A tryptophan, with its broad aromatic ring, sits in a loop at the chosen site on large ribosomal subunit protein eL22. Our binder is a two-helix miniprotein of 81 residues.

Target sequence: MAPVKKSVMKGGKKKKQVLKFTLDCTHPVEDGIMDAANFEQFLQERIKVNGKAGNLGGGVVTIERSKSKITVTSEVPFSKRYLKYLTKKYLKKNNLRDWLRVVANSKESYELRYFQINQDEEEEEEED

Starting binder: QERERRRRRRERRRRLRRLLRLFERTARRKLRRLRRLREAAEEAGGEDAEEILEYVDRQYERVLRNFSRYREIVERNLAAQ

Predicted structure:
């Protein structure tokens, strides 16, 4: 005879974890090919919470920008990989996918890096 | 400090120059692929060839426009250094 689990009104449960992810857009923003405020706005409009975009779940997700770094903070389950997906969508929309990759540089962060140029060692022009 | 500012400026100029080379190589690679596709469609002929050639023309234009747009931005930033 199995005991009946009583979960009817037991809310309260576990302490919520706050998730925080960082997107480092320093180089493309400094180089003038990407607008950090525009990217921030794109994320505000596209992040879905409970199937609804545009309101960040009424504030359970927040987005902050410090210069060229964007931080997404969430009180609800939120996938780092979902953030990579949205970032790739933004790069494609702005025709930047040919030159920029989204690279995970820690468990909680991504960086936008340019693809490397590999075979052209003869093309250095230096004015030192 | 002034020495630090000069170093950062030089590093940024190098990065912008490498970026221009990246733009050009990427555009050239895409245009070469499109030329090959055009040639194959022209040789094969048939009803589907016209649709492929129109696609190639649209993509050719997009590649050139995208390259030109970002090249101009980076060149302006280099000139402002």
């Amino acid at each position: 005879m199995a005991p009946v689990k009583k979960s009817v009104m037991k809310g309260g449960k576990k302490k919520k974890q706050v998730l925080k992810f960082t997107l480092d857009c320093t180089h493309p923003v400094e180089d003038g090919i990407m607008d950090a405020a525009n990217f921030e706005q794109f994320l505000q409009e596209r992040i879905k919470v409970n199937g609804k975009a545009g309101n960040l779940g009424g504030g359970v997700v927040t987005i902050e920008r410090s210069k060229s770094k964007i931080t997404v903070t969430s009180e609800v389950p939120f996938s780092k990989r979902y953030l990579k997906y949205l970032t790739k969508k933004y790069l494609k929309k702005n025709n930047l996918r040919d030159w920029l990759r989204v690279v995970a540089n820690s468990k909680e962060s991504y960086e936008l890096r340019y693809f490397q140029i590999n075979q052209d060692e003869e093309e250095e022009e230096e004015e030192d | 400090q002034e020495r630090e500012r000069r170093r950062r400026r030089r590093e940024r100029r190098r990065r912008l120059r490498r970026l221009l080379r990246l733009f050009e190589r990427t555009a050239r690679r895409k245009l070469r692929r499109l030329r090959r596709l055009r040639e194959a469609a022209e040789e094969a002929g048939g009803e589907d060839a016209e649709e492929i050639l129109e696609y190639v023309d649209r993509q050719y234009e997009r590649v050139l426009r995208n390259f030109s747009r970002y090249r101009e931005i980076v060149e302006r930033n280099l000139a402002a250094q």

That tryptophan is the target's Trp99, and the site also includes Tyr114, Ile117 and acidic residues such as Glu30, Asp31 and Asp98. Every structure and outcome here is predicted by computer, not measured in a laboratory. Each round makes substitutions in the incumbent, the best design so far.

## Round 1: Position 77

Asn77, in the binder's second helix, hydrogen-bonds to the backbone of target Asp31. What happens if we change asparagine 77 to arginine?

The modelled interface improves, and this design becomes the incumbent. The pose shifts, with arginine bonding to the backbones of target Glu30 and Asp31 and packing against Asp31 and Gly32. Its reach and positive charge probably suit this acidic patch.

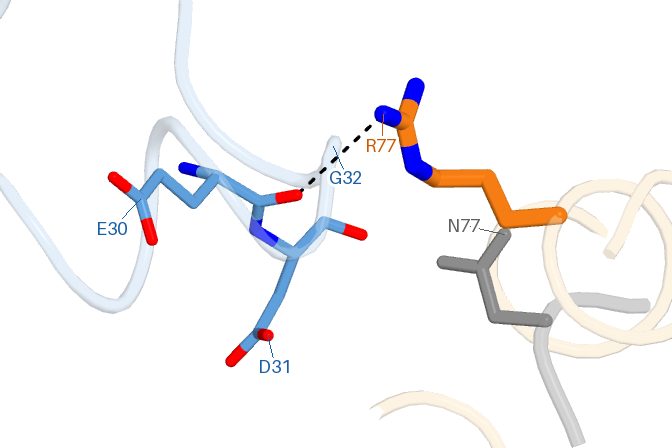
Asparagine 77 to arginine beside target Glu30, Asp31 and Gly32, with the old side chain gray, the new one orange and target residues blue. Dashes in these pictures mark polar contacts in a single prediction; the text goes by what most predictions agree on, which may be fewer bonds.

## Round 2: Position 66

Further along that helix, binder Asn66 hydrogen-bonds to target Asp98 and the backbone of Asn95. What does asparagine 66 to aspartate do?

The modelled interface deteriorates sharply. Aspartate still bonds to Asn95, but no longer to its backbone or to Asp98. Trading a hydrogen-bond donor for a negative charge near Asp98 may explain the loss.

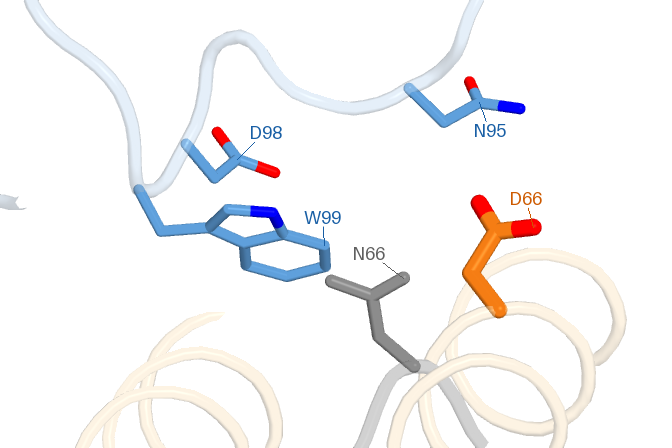
Asparagine 66 to aspartate, near target Asn95, Asp98 and Trp99.

## Round 3: Position 25

In the binder's first helix, Arg25 lies against target Ile117 and forms a salt bridge with Glu122. How does arginine 25 to tyrosine fare?

The modelled interface is about as good as before, so the incumbent stays. Tyrosine keeps the Ile117 contact, and the salt bridge appears dispensable.

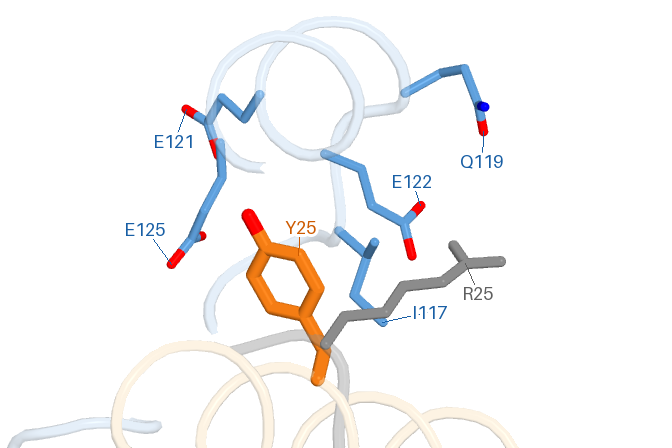
Arginine 25 to tyrosine, near target Ile117 and Glu122.

## Round 4: Position 19

Binder Leu19, in the first helix, rests against target Asp31 and Tyr114. What follows from leucine 19 to tryptophan?

The design is far less likely to bind, by the model. No reliable placement emerges, so there are no new contacts to inspect. The ring may be too bulky for the space leucine fills.

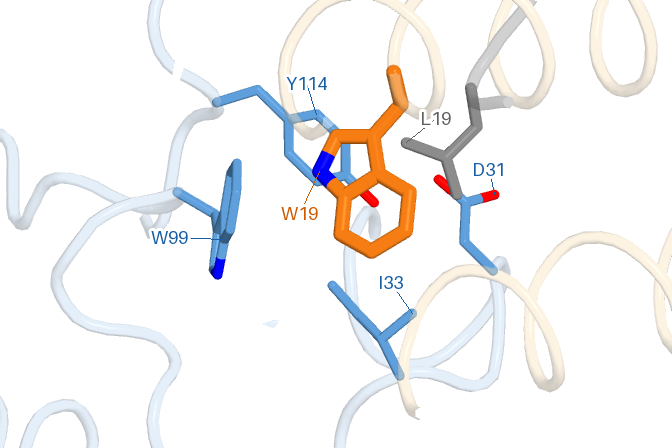
Leucine 19 to tryptophan, near target Asp31 and Tyr114.

## Round 5: Positions 25, 31 and 42

What if arginine 25 to tyrosine comes with leucine 31 to valine and glutamate 42 to leucine? Of these first-helix residues, only Arg25 steadily touches the target, at Ile117 and Glu122.

The modelled interface holds roughly level, and nothing is carried forward. In a shifted pose, tyrosine meets target Ile117 and hydrogen-bonds to Glu121. The other two positions still make no lasting contact, which may be why they matter little.

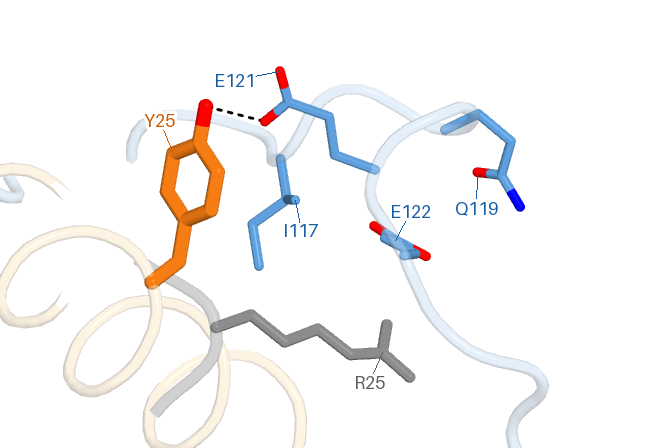
Arginine 25 to tyrosine, near target Ile117, Glu121 and Glu122.

## Round 6: Positions 28, 32 and 70

Binder Arg28 and Arg32 pair with target Glu122 and Glu125, respectively. Tyr70, in the binder's second helix, contacts target Ile33, Asn95, Leu96 and Trp99 and hydrogen-bonds to the Asn94 backbone. What comes of arginine 28 to proline, arginine 32 to tyrosine and tyrosine 70 to phenylalanine?

The modelled interface deteriorates badly. Both salt bridges vanish, and phenylalanine keeps the hydrophobic contacts but lacks the hydroxyl that reached Asn94. Proline may also distort the helix, so we cannot single out a cause.

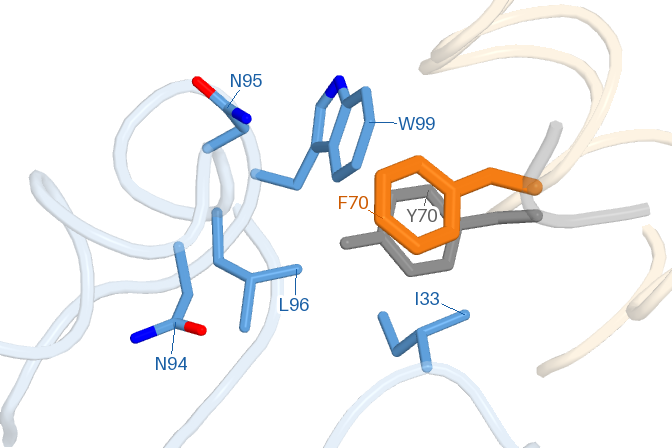
Tyrosine 70 to phenylalanine, among target Ile33, Asn94, Leu96 and Trp99.

## Round 7: Positions 15, 28 and 33

In the binder's first helix, Arg15 engages target His27 and Asp31, Arg28 pairs with Glu122, and Arg33 with Glu121 and Glu125. How do arginine 15 to leucine, arginine 28 to glutamate and arginine 33 to proline work together?

By the model, binding becomes much less likely, and the binder finds no convincing position. Removing positive charge opposite acidic residues could be responsible, as could the proline.

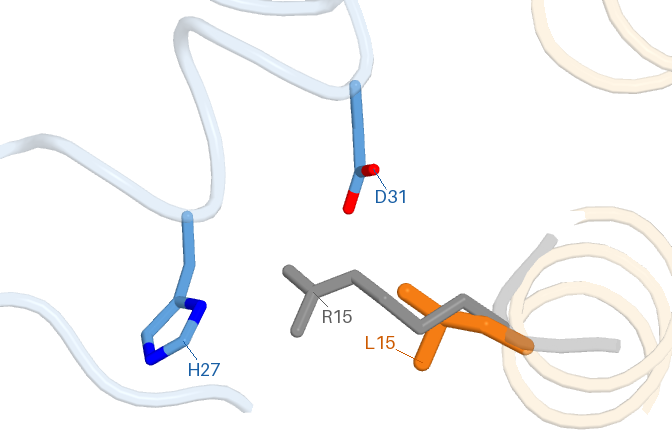
Arginine 15 to leucine, beside target His27 and Asp31.

## Round 8: Positions 15, 19 and 66

Binder Arg15 touches target His27 and Asp31, Leu19 touches Asp31 and Tyr114, and Asn66 bonds to Asn95 and Asp98. What about arginine 15 to leucine, leucine 19 to histidine and asparagine 66 to glutamine?

This variant is far less likely to bind, by the model, and its placement is uncertain. Charge pairing, hydrophobic packing and hydrogen bonding may all suffer, but their shares are unknown.

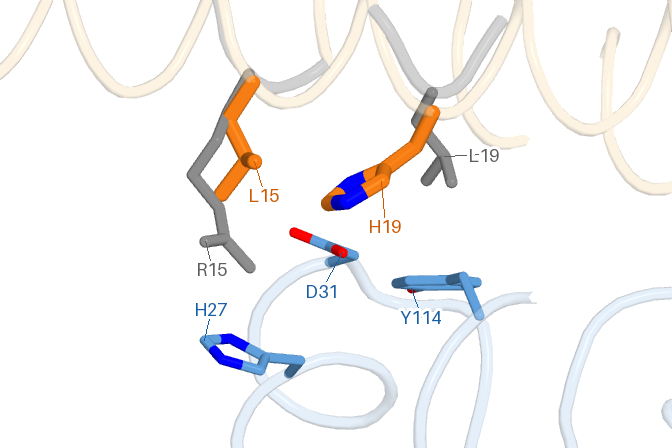
Leucine 19 to histidine and arginine 15 to leucine, laid onto the earlier pose near target His27, Asp31 and Tyr114.

## Round 9: Positions 23, 62 and 73

Binder Phe23 nestles against target Trp99 and Tyr114, Arg62 pairs with Asp98, and Ile73 grazes Gly32 and Ile33. Where do phenylalanine 23 to serine, arginine 62 to histidine and isoleucine 73 to histidine take us?

The modelled interface deteriorates severely, leaving no trustworthy pose. Small, polar serine may leave Trp99 poorly covered, though either histidine could contribute.

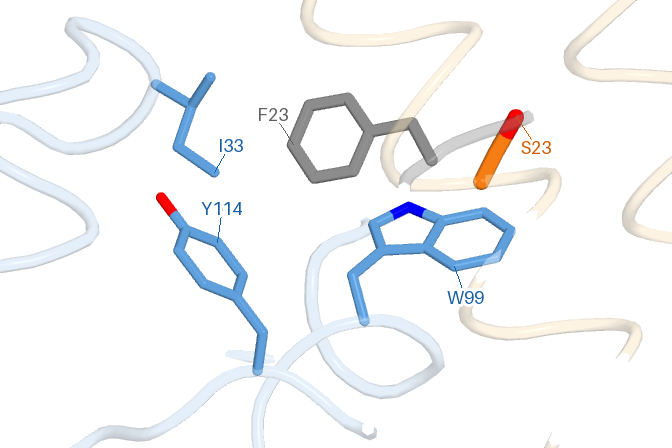
Phenylalanine 23 to serine, near target Ile33, Trp99 and Tyr114.

## Round 10: Position 66

What does asparagine 66 to glutamine do alone, given that binder Asn66 bonds to target Asp98 and the Asn95 backbone?

The modelled interface deteriorates steeply. Like aspartate, glutamine bonds to Asn95 but loses both original hydrogen bonds as the pose moves. Since glutamine is neutral, charge cannot be the whole story: the position seems to need an amide of asparagine's length.

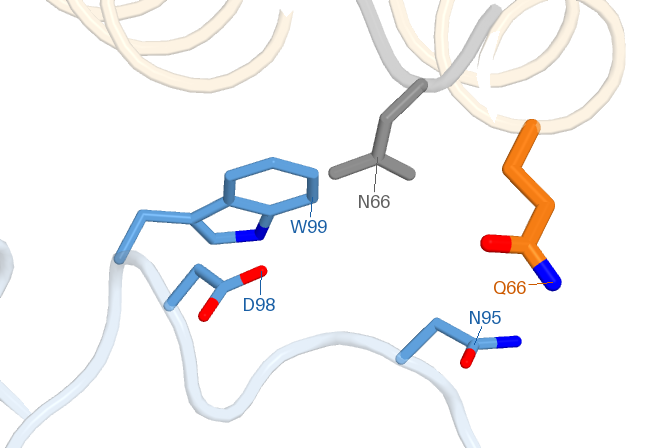
Asparagine 66 to glutamine, near target Asn95, Asp98 and Trp99.

## Round 11: Position 23

Binder Phe23 presses on target Trp99 and Tyr114 from the first helix. What is the effect of phenylalanine 23 to tryptophan?

Binding is much less likely, by the model, which cannot settle on a pose. The larger ring probably crowds the target's aromatic residues.

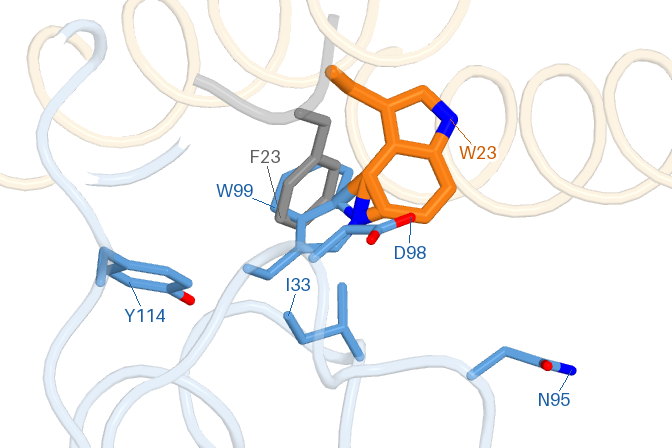
Phenylalanine 23 to tryptophan, near target Trp99 and Tyr114.

## Round 12: Positions 16, 19 and 73

Binder Leu16 and Leu19 both touch target Asp31, Leu19 also meets Tyr114, and Ile73 brushes Gly32 and Ile33. What do we get from leucine 16 to histidine, leucine 19 to methionine and isoleucine 73 to threonine?

The modelled interface deteriorates greatly, with no dependable arrangement of the chains. Adding polarity at 16 and 73 may weaken the packing, and methionine's part cannot be separated out.

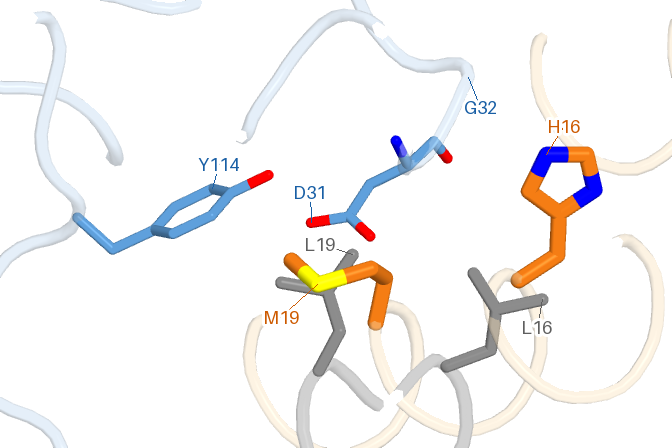
Leucine 19 to methionine and leucine 16 to histidine, near target Asp31, Gly32 and Tyr114.

## Round 13: Positions 22, 67 and 70

Binder Leu22 contacts target Tyr114 and Ile117, Phe67 contacts Trp99, and Tyr70 spans Ile33, Asn94, Asn95, Leu96 and Trp99. What happens with leucine 22 to isoleucine, phenylalanine 67 to leucine and tyrosine 70 to glycine?

The model makes this design far less likely to bind. Isoleucine keeps only Tyr114, leucine has no steady partner, and glycine scarcely reaches Trp99. Losing the tyrosine is a plausible main cause, though it is not tested alone.

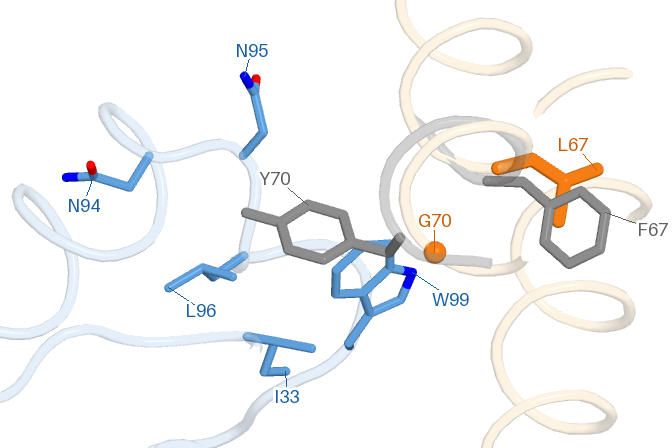
Tyrosine 70 to glycine and phenylalanine 67 to leucine, near target Ile33, Asn94, Leu96 and Trp99.

## Round 14: Positions 26, 30 and 67

Binder Thr26 and Phe67 touch target Trp99, while Lys30 forms a salt bridge with Asp98. How does the design respond to threonine 26 to tryptophan, lysine 30 to histidine and phenylalanine 67 to tryptophan?

The modelled interface deteriorates markedly. The new ring at 26 lies against target Asp98 and Trp99, but positions 30 and 67 lose steady contact. The missing salt bridge or the added bulk may be responsible.

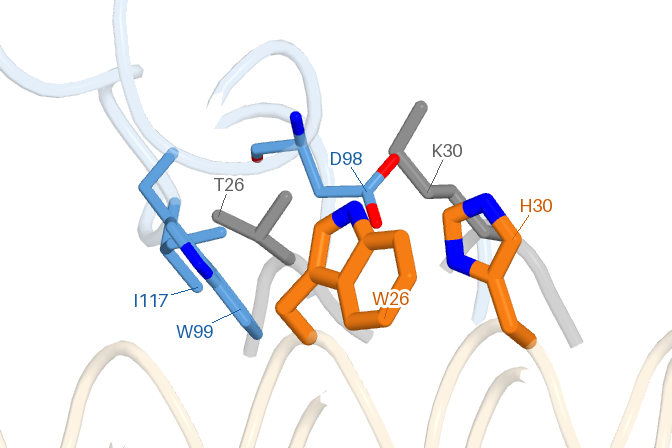
Threonine 26 to tryptophan and lysine 30 to histidine, near target Asp98 and Trp99.

## Round 15: Positions 23, 25 and 67

Binder Phe23 meets target Trp99 and Tyr114, Arg25 meets Ile117 and Glu122, and Phe67 meets Trp99. What results from phenylalanine 23 to methionine, arginine 25 to tyrosine and phenylalanine 67 to glutamate?

The design is more likely to bind, by the model, and all three substitutions pass into the new incumbent. Methionine keeps Trp99, tyrosine keeps Ile117, and glutamate makes no steady contact. As the pose shifts, binder Leu22 reaches target Trp99, and binder Arg15 gains target Glu30 and Tyr114. Flexible methionine may allow this repacking, but no substitution can be credited alone, and tyrosine by itself made little difference.

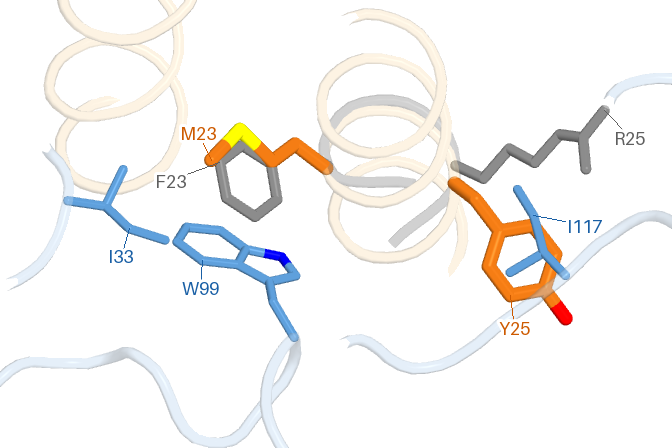
Phenylalanine 23 to methionine and arginine 25 to tyrosine near target Ile33, Trp99 and Ile117, with the old binder laid onto the new pose.

## Round 16: Position 1

Gln1, at the binder's tip, has no lasting target contact. What does glutamine 1 to glycine do?

The modelled interface is essentially unchanged, and the incumbent remains. Glycine makes no steady contact either, probably being too far away to matter.

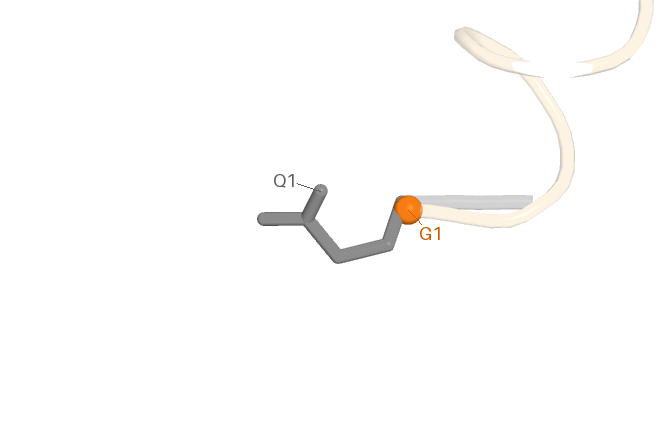
Glutamine 1 to glycine, with no target residue close enough to draw.

## Round 17: Positions 47, 60 and 80

Glu47, Tyr60 and Ala80, in the binder's second helix, have no steady target partners. What about glutamate 47 to glycine, tyrosine 60 to methionine and alanine 80 to glutamate?

By the model, binding is about as likely as before, so none is kept. The replacements also stay out of the interface, which likely explains the tie.

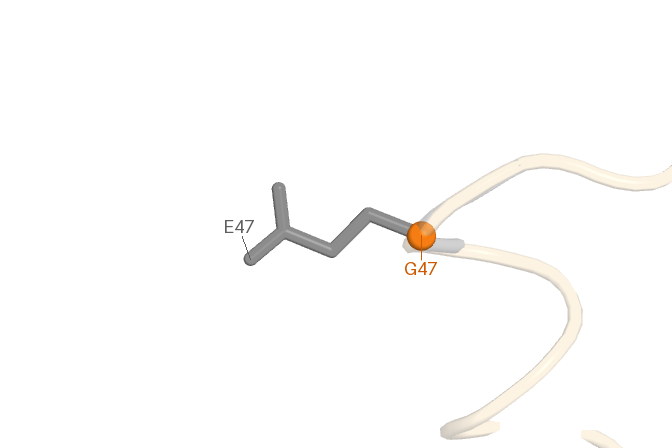
Glutamate 47 to glycine, with the old binder laid onto the new pose and no target residue close enough to draw.

## What does this target want?

The best design comes from round 15 and carries Met23, Tyr25, Glu67 and Arg77. Its interface is confidently predicted and, by the model, far better than the starting one.

Final binder: QERERRRRRRERRRRLRRLLRLMEYTARRKLRRLRRLREAAEEAGGEDAEEILEYVDRQYERVLRNESRYREIVERRLAAQ

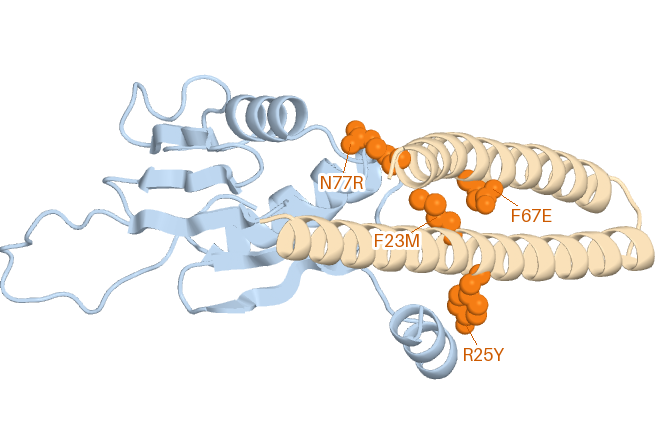
The final complex, with the target pale blue, the binder pale orange and side chains that differ from the start as orange spheres.

The predictions favor covering target Trp99 with binder Leu22, Met23, Thr26 and Tyr70, and target Tyr114 with Leu19. Moderately sized hydrophobic side chains suit positions 19 and 23, whereas tryptophan at either is predicted to be very damaging. Position 25 accepts arginine or tyrosine against target Ile117, and position 67 need not be aromatic.

Around that core, the predictions favor hydrogen bonds to the target's backbone: binder Asn66 to Asn95, Tyr70 to Asn94 and Arg77 to Glu30. They also favor positive charge facing the acidic patches, with binder Arg15 at target Glu30 and Asp31, and Lys30 at Asp98. The evidence for positions 15, 30 and 70 comes only from combined substitutions.

The model argues against aspartate or glutamine at 66 and, less conclusively, against prolines in the first helix or polar replacements for the hydrophobic contacts. Substitutions tried away from the interface offer no predicted gain.